The target was the flagellar assembly factor FliW from Carboxydothermus hydrogenoformans.

Target sequence: MFILRLFSPAFGEIEADESQIFSFPEGLPGFSHLKKFLLIRHRDNSPFFFLIAIDEPEIYFILIEPSRLLADYHVELSCEQQGLLHLSEETPVLSLNIVRIPPEAKEMIINLKAPVVFNLQEKIARQIILDADYPVRYPIPLSKVKEKADAGTK

Starting antibody Fv, numbered sequentially along its heavy (H:) and light (L:) chains: VH: QVQLQQSGPGLVKPSQTLSLTCAISGDSVSSREAAWNWIRQSPSRGLEWLGRTYYRWNWFNDYAESVKSRITINPDTSKNQFSLQLNSVTPEDTAVYYCARDLYETGSYKGAFDIWGQGTMVTVSS VL: DIQMTQSPSSLSASVGDRVTITCRTSQSINSYLHWYQQKPGKAPKLLIHAVSTLQSGVPSRFSGSGSGTDFTLTISSLQPEDFATYYCQQSDTFGQGTKVEIK

Co-folded model of the target and the binder:
Amino acid sequence: MFILRLFSPAFGEIEADESQIFSFPEGLPGFSHLKKFLLIRHRDNSPFFFLIAIDEPEIYFILIEPSRLLADYHVELSCEQQGLLHLSEETPVLSLNIVRIPPEAKEMIINLKAPVVFNLQEKIARQIILDADYPVRYPIPLSKVKEKADAGTK
Amino acid sequence: QVQLQQSGPGLVKPSQTLSLTCAISGDSVSSREAAWNWIRQSPSRGLEWLGRTYYRWNWFNDYAESVKSRITINPDTSKNQFSLQLNSVTPEDTAVYYCARDLYETGSYKGAFDIWGQGTMVTVSS
Amino acid sequence: DIQMTQSPSSLSASVGDRVTITCRTSQSINSYLHWYQQKPGKAPKLLIHAVSTLQSGVPSRFSGSGSGTDFTLTISSLQPEDFATYYCQQSDTFGQGTKVEIK
């Protein structure tokens, strides 16, 4: 087991397990040259994650697990998309959505159209544009995030 | 508000170099959330993307395969502008040339040209 | 290489009509599709990005939909100022355009 150490201007010094590293064969849109990212949860029970570029740790993205907030949101991948991620019925999968929190805003903006899908077994990931007609910019009040977290097991 | 202002000659002789400049106001050419593009339009070829320059942790360029051997796009951070140079032009390079911004916003969208320059008609003729 | 075909190439319609323009791509790729309006002598104007998201200031009579290889732009009630040519775009490729003429 290897311990990864890196420095990020936003997060300071980070120690992470190699199992938290994902390969992005095509990078992310606008950042196609960044091929390896570290995925960390904000803290226990938080719906938020950080995706940090290993080669350029000043570059990072905020992700949210949408199932904690949006009961009707479903990620359905085509056969071709499943193939790009090397997915089978037994493959453990994590789906997270990129969010932006504008300064001083009381809302966050979720990209529901294009989740980042992680193959937890092979440690590869891609941002996938869904066939379903979801919005790229979905605003949700930050107070609603707190209410769902406080409600717990619902 | 972001504006793009183009400049450069409208007439170029065959085999010479076409040179255009796009000045940016209201944004920075080194913005990590933007890419700066050249697109041309002609009756025979329609709208055609030529290439882009952009800064992330370093400067990068992407060029269309059709012009890759002849095109150069350079940023100028001191003047807040970017340029197009297209070498060895022929009459088939006659078109209206546009500069345009591609905005990457929160990882949510890419490849849409939300701000365009006014266009420059360039004629390649003897 | 993506080839993009718009239908129809041109159309005539009256004020108040519902207009539908389609864009078909040669293959499905992991990239967003966008719509532009261009009036004579002007640069294209982004109307809709990422299939269905309206740009700020674009009237709500414009809408976009579609997935895979088939996309549509709809104008629910055509207005005189909507006379223009409309283009779809995906990745670094544009459609050939659809000219909308007010009858």

All structures and binding effects described here, however plausible, were predicted rather than measured.

The first step combined H:Y104M + H:K110H in CDR-H3, where the tyrosine lay against target P29 and F31 and the lysine grazed P29. In silico, the pair lowered affinity. No reliable pose emerged, so neither edit could be singled out, although lost aromatic packing may have contributed.

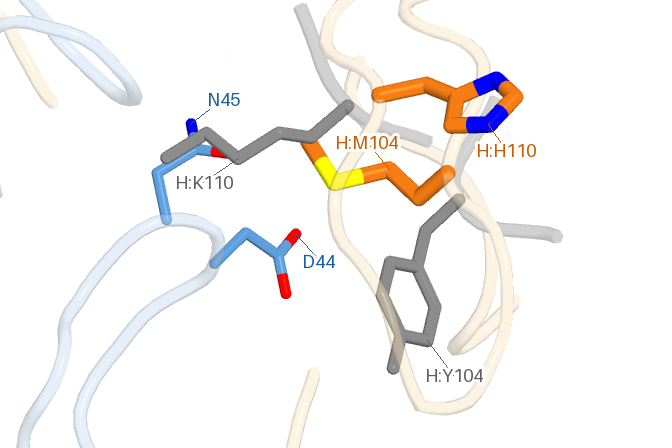
H:Y104M + H:K110H, with old side chains in gray, new ones in orange, and target D44 and N45 in blue. These views use one predicted model apiece and draw its polar contacts as dashes; the description keeps to bonds found in a majority of the models.

The second step made L:N30T + L:Y32F in CDR-L1. The asparagine had hydrogen-bonded to the target backbone at Q127 and I129, while the tyrosine bonded to N111 and covered I129 and V136. The variant's predicted interaction lost strength against the parent sequence, and its placement was uncertain. Phenylalanine lacks the hydroxyl and threonine has a shorter reach, so either could have broken hydrogen bonds.

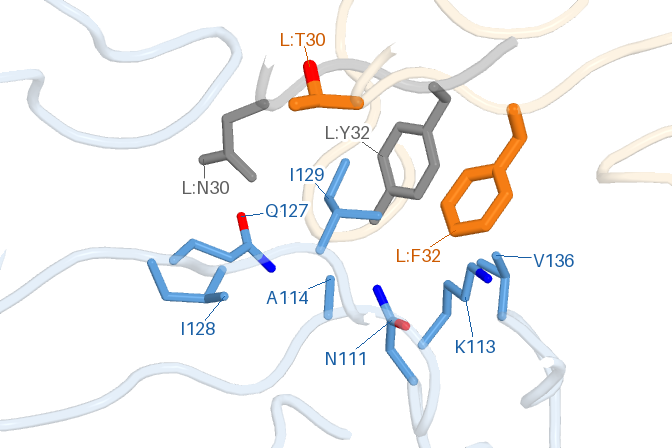
L:N30T + L:Y32F with target N111, Q127, I129 and V136.

Next, H:F60R + H:K110Y was examined. H:F60, in CDR-H2, had rested on target H33, and H:K110 had only brushed P29. Predicted binding was greatly enhanced, and the variant became the parent sequence. H:R60 kept the packing, hydrogen-bonded to H33 and formed a salt bridge with E56, while H:Y110 reached V136 and H:Y109 settled onto G30. Both charge pairing and added hydrophobic contact may have helped.

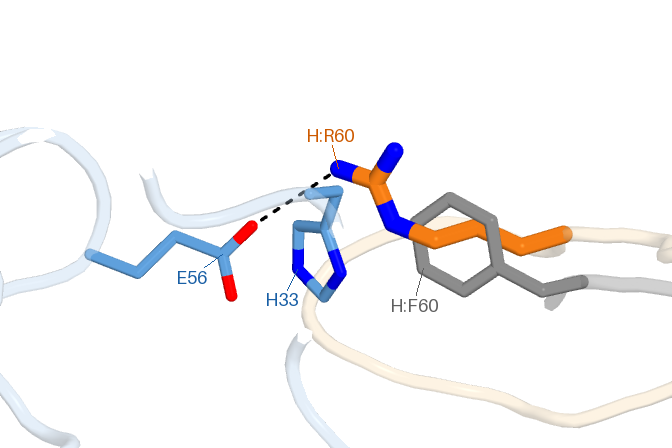
H:F60R with target H33 and E56.

H:T106Y enlarged a CDR-H3 residue that lay against target R100. The calculations indicated lower affinity. Although the tyrosine added contacts with I109, V136 and R137, the pose shifted, separating H:R60 from H33 and H:W57 from its packing on E56. Accommodating the ring apparently cost more in CDR-H2 than it gained locally.

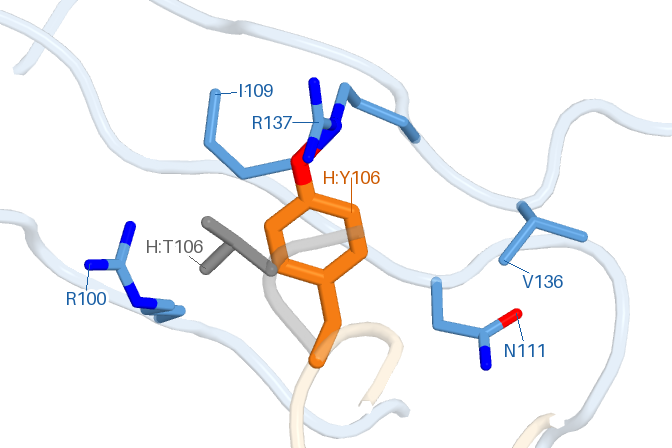
H:T106Y with target R100, I109, V136 and R137.

The fifth step, H:R60F + L:Y32H, replaced the arginine that engaged target H33 and E56 and the tyrosine that engaged N111, I129 and V136. The modelled interaction lost much of the parent sequence's strength, and no dependable pose was obtained. Removing the salt bridge was a plausible cause, but the smaller histidine could also have contributed.

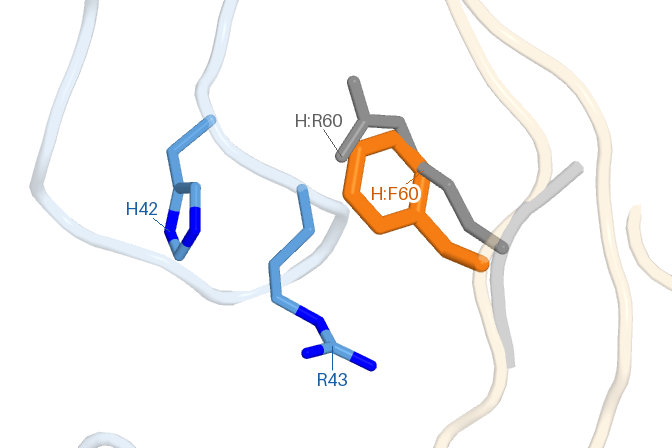
H:R60F with target H42 and R43.

L:N30Y was then tested alone, replacing the amide that bonded to the target backbone at Q127 and I129. Computed binding was sharply diminished, and the antibody could not be placed with confidence. Together with the earlier threonine variant, this suggested that the exposed backbone suited a compact amide able to donate and accept hydrogen bonds.

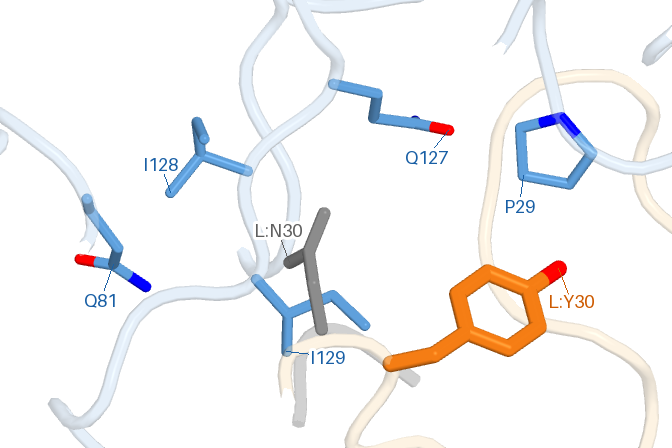
L:N30Y with target Q127, I128 and I129.

H:Y109M removed the CDR-H3 ring that covered target P29, G30 and F31. In silico, affinity fell. The methionine retained P29 but otherwise met A114, Q127 and I129, in a shifted pose where H:R60 lost H33. A flat ring probably held this target loop better than a flexible chain did.

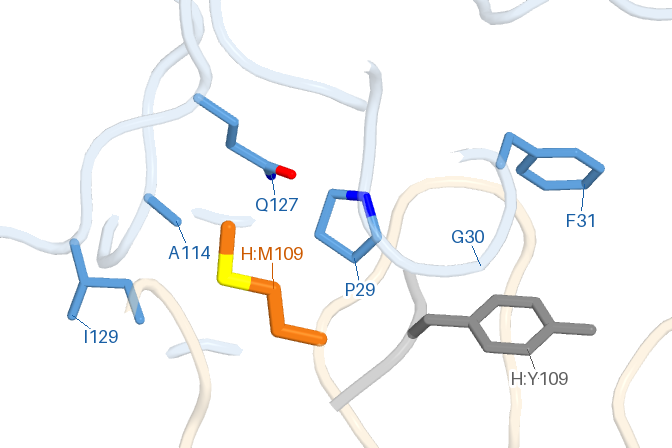
H:Y109M with target P29, G30, F31, A114, Q127 and I129.

The eighth step, H:R60F + H:Y109S, altered both the partner of target H33 and E56 and the ring over P29 to F31. The predicted interaction was far weaker than that of the parent sequence. Without a trustworthy pose, the loss of both anchors remained a likely but unconfirmed explanation.

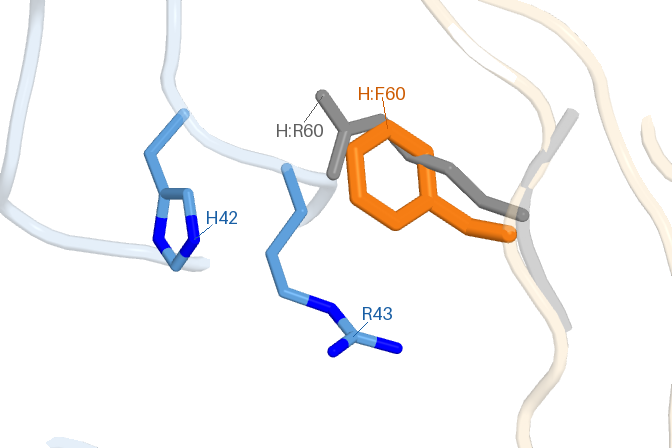
H:R60F, from the pair including H:Y109S, with target H42 and R43.

The framework edit L:H49Y was examined next, at a histidine that just reached target V136. Modelled binding was enhanced, and the edit was carried forward. The tyrosine made only glancing contact with V136 and R137, so the contacts did not explain the gain.

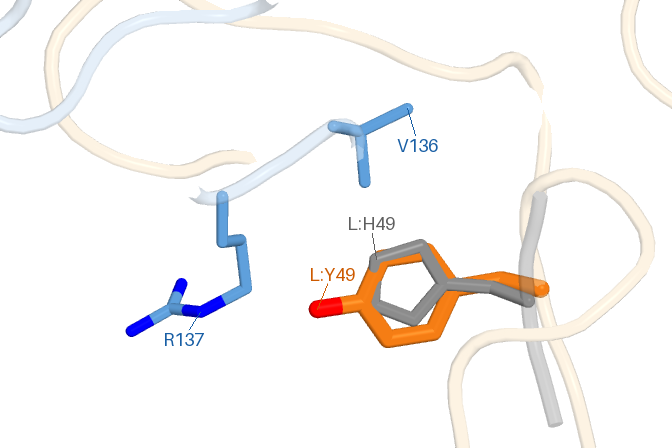
L:H49Y with target V136 and R137.

In the tenth step, H:W57S + L:S28R replaced a CDR-H2 tryptophan, by then resting on target E58, and a CDR-L1 serine at the edge of E80. The pair raised computed affinity, and both edits joined the parent sequence. H:S57 hydrogen-bonded to E56, and L:R28 formed salt bridges with E80 and D131. Elsewhere, H:R56 gained a hydrogen bond to the G30 backbone and H:S108 one to R100. Polar and basic side chains plausibly suited these acidic patches, though their contributions could not be separated.

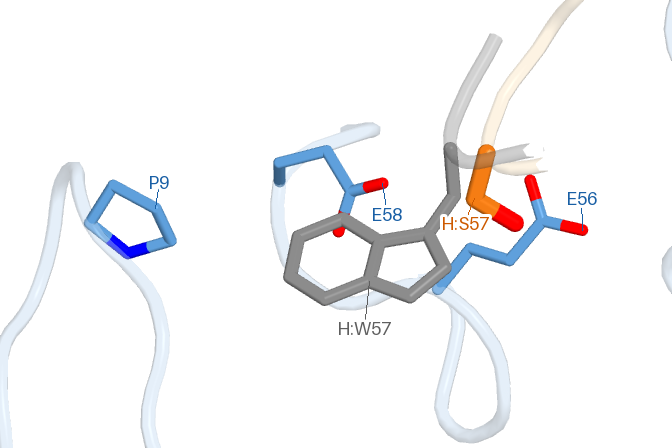
H:W57S with target P9, E56 and E58.

H:E105W + L:T53H changed the CDR-H3 glutamate that bridged target R100 and R137, along with a CDR-L2 threonine that skimmed V136 and R137. The variant's predicted interaction lost a great deal of strength, and no credible pose resulted. Replacing the charge between two arginines with a bulky ring seemed the likelier cause, although neither edit was tested alone.

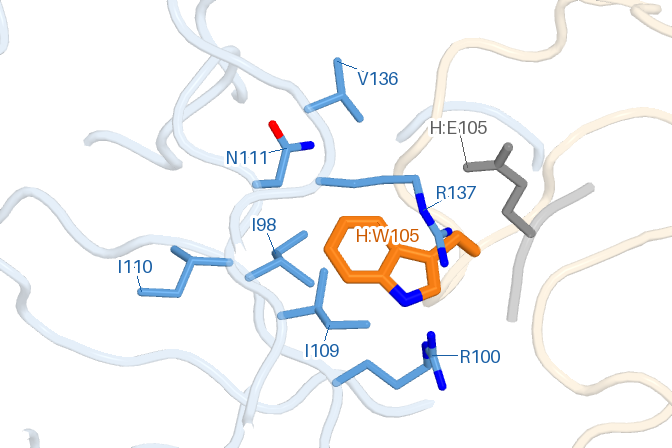
H:E105W with target R100, I109, V136 and R137.

The twelfth step examined H:R56M in CDR-H2, where the arginine bonded to the backbone of target G30 and lay along F31 and H33. Predicted binding was diminished. Methionine preserved the packing but not the hydrogen bond, and H:E105 and H:S108 lost their polar links to R100. The arginine's polar tip therefore appeared to matter, perhaps by helping to position the heavy chain.

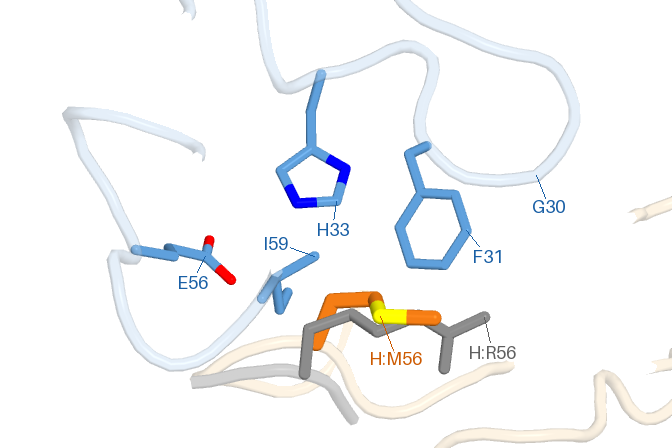
H:R56M with target G30, F31 and H33.

L:A50M lengthened a small CDR-L2 residue seated against target V136. In silico, affinity dropped steeply. The methionine touched K113 as well as V136, but the pose moved, and H:R56 and H:S57 lost their hydrogen bonds to G30 and E56. The site probably had too little room for a long side chain.

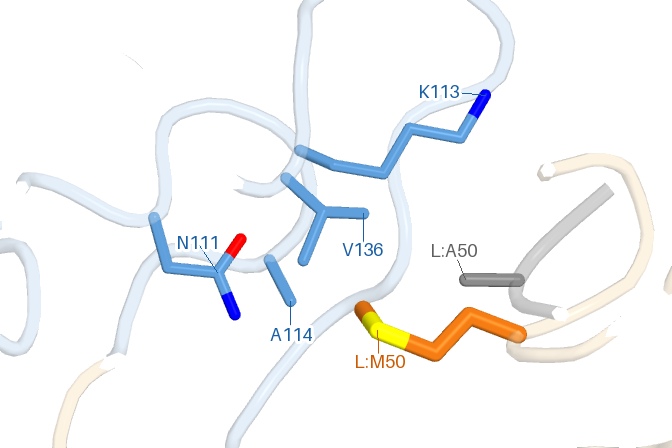
L:A50M with target K113 and V136.

L:Y49R placed a charge at the framework position that now lightly touched target R137. The modelled interaction was much weaker than that of the parent sequence. The new arginine scarcely reached V136, and the antibody adopted a different pose. Repulsion from R137 was one possible reason, compatible with neutral tyrosine outranking both histidine and arginine, but the sparse contacts left this open.

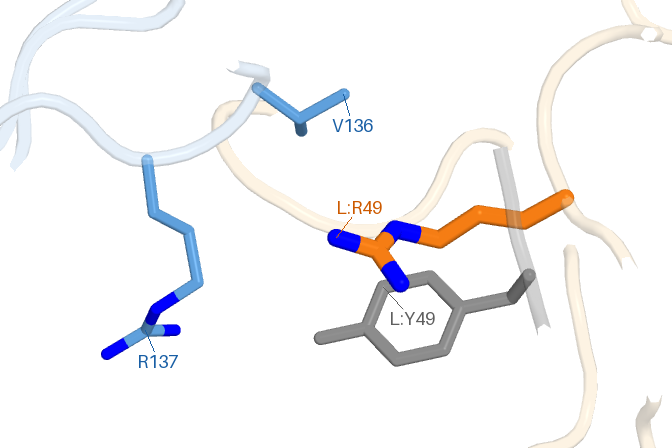
L:Y49R with target V136 and R137.

The best design overall came from the tenth step and carried H:W57S + H:F60R + H:K110Y + L:S28R + L:H49Y. It had a confidently modelled interface and was predicted to bind far better than the starting antibody.

Its sequence was: VH: QVQLQQSGPGLVKPSQTLSLTCAISGDSVSSREAAWNWIRQSPSRGLEWLGRTYYRSNWRNDYAESVKSRITINPDTSKNQFSLQLNSVTPEDTAVYYCARDLYETGSYYGAFDIWGQGTMVTVSS VL: DIQMTQSPSSLSASVGDRVTITCRTSQRINSYLHWYQQKPGKAPKLLIYAVSTLQSGVPSRFSGSGSGTDFTLTISSLQPEDFATYYCQQSDTFGQGTKVEIK

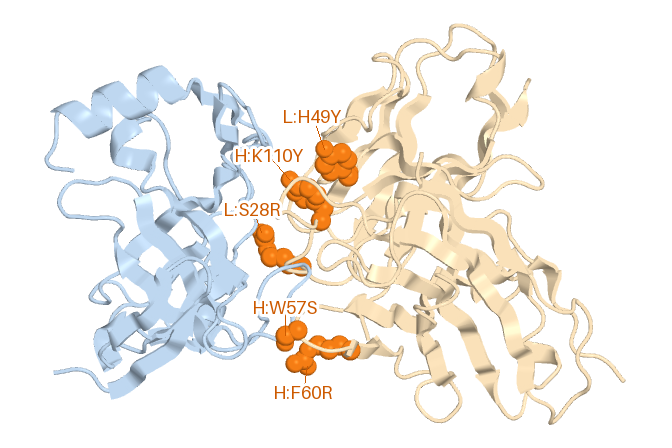
The whole final complex, with the target in pale blue, the antibody in pale orange and side chains that differ from the start as orange spheres.

Overall, the predictions favored a binder that matched FliW's charges patch by patch: arginine at H:60 for target E56, arginine at L:28 for E80 and D131, and glutamate at H:105 between R100 and R137, although each was varied only in paired edits. The target loop from P29 to F31 was best served by a ring at H:109 and a backbone-bonding arginine at H:56. In the light chain, asparagine at L:30 suited the Q127 and I129 backbone, and tyrosine at L:32 suited N111. Tyrosines at H:110 and L:49 near V136, and a small polar residue at H:57, completed the preferred set. The predictions disfavored bulky replacements at H:106, L:30 and L:50, arginine at L:49, and extra local contacts that came at the price of displacing CDR-H2.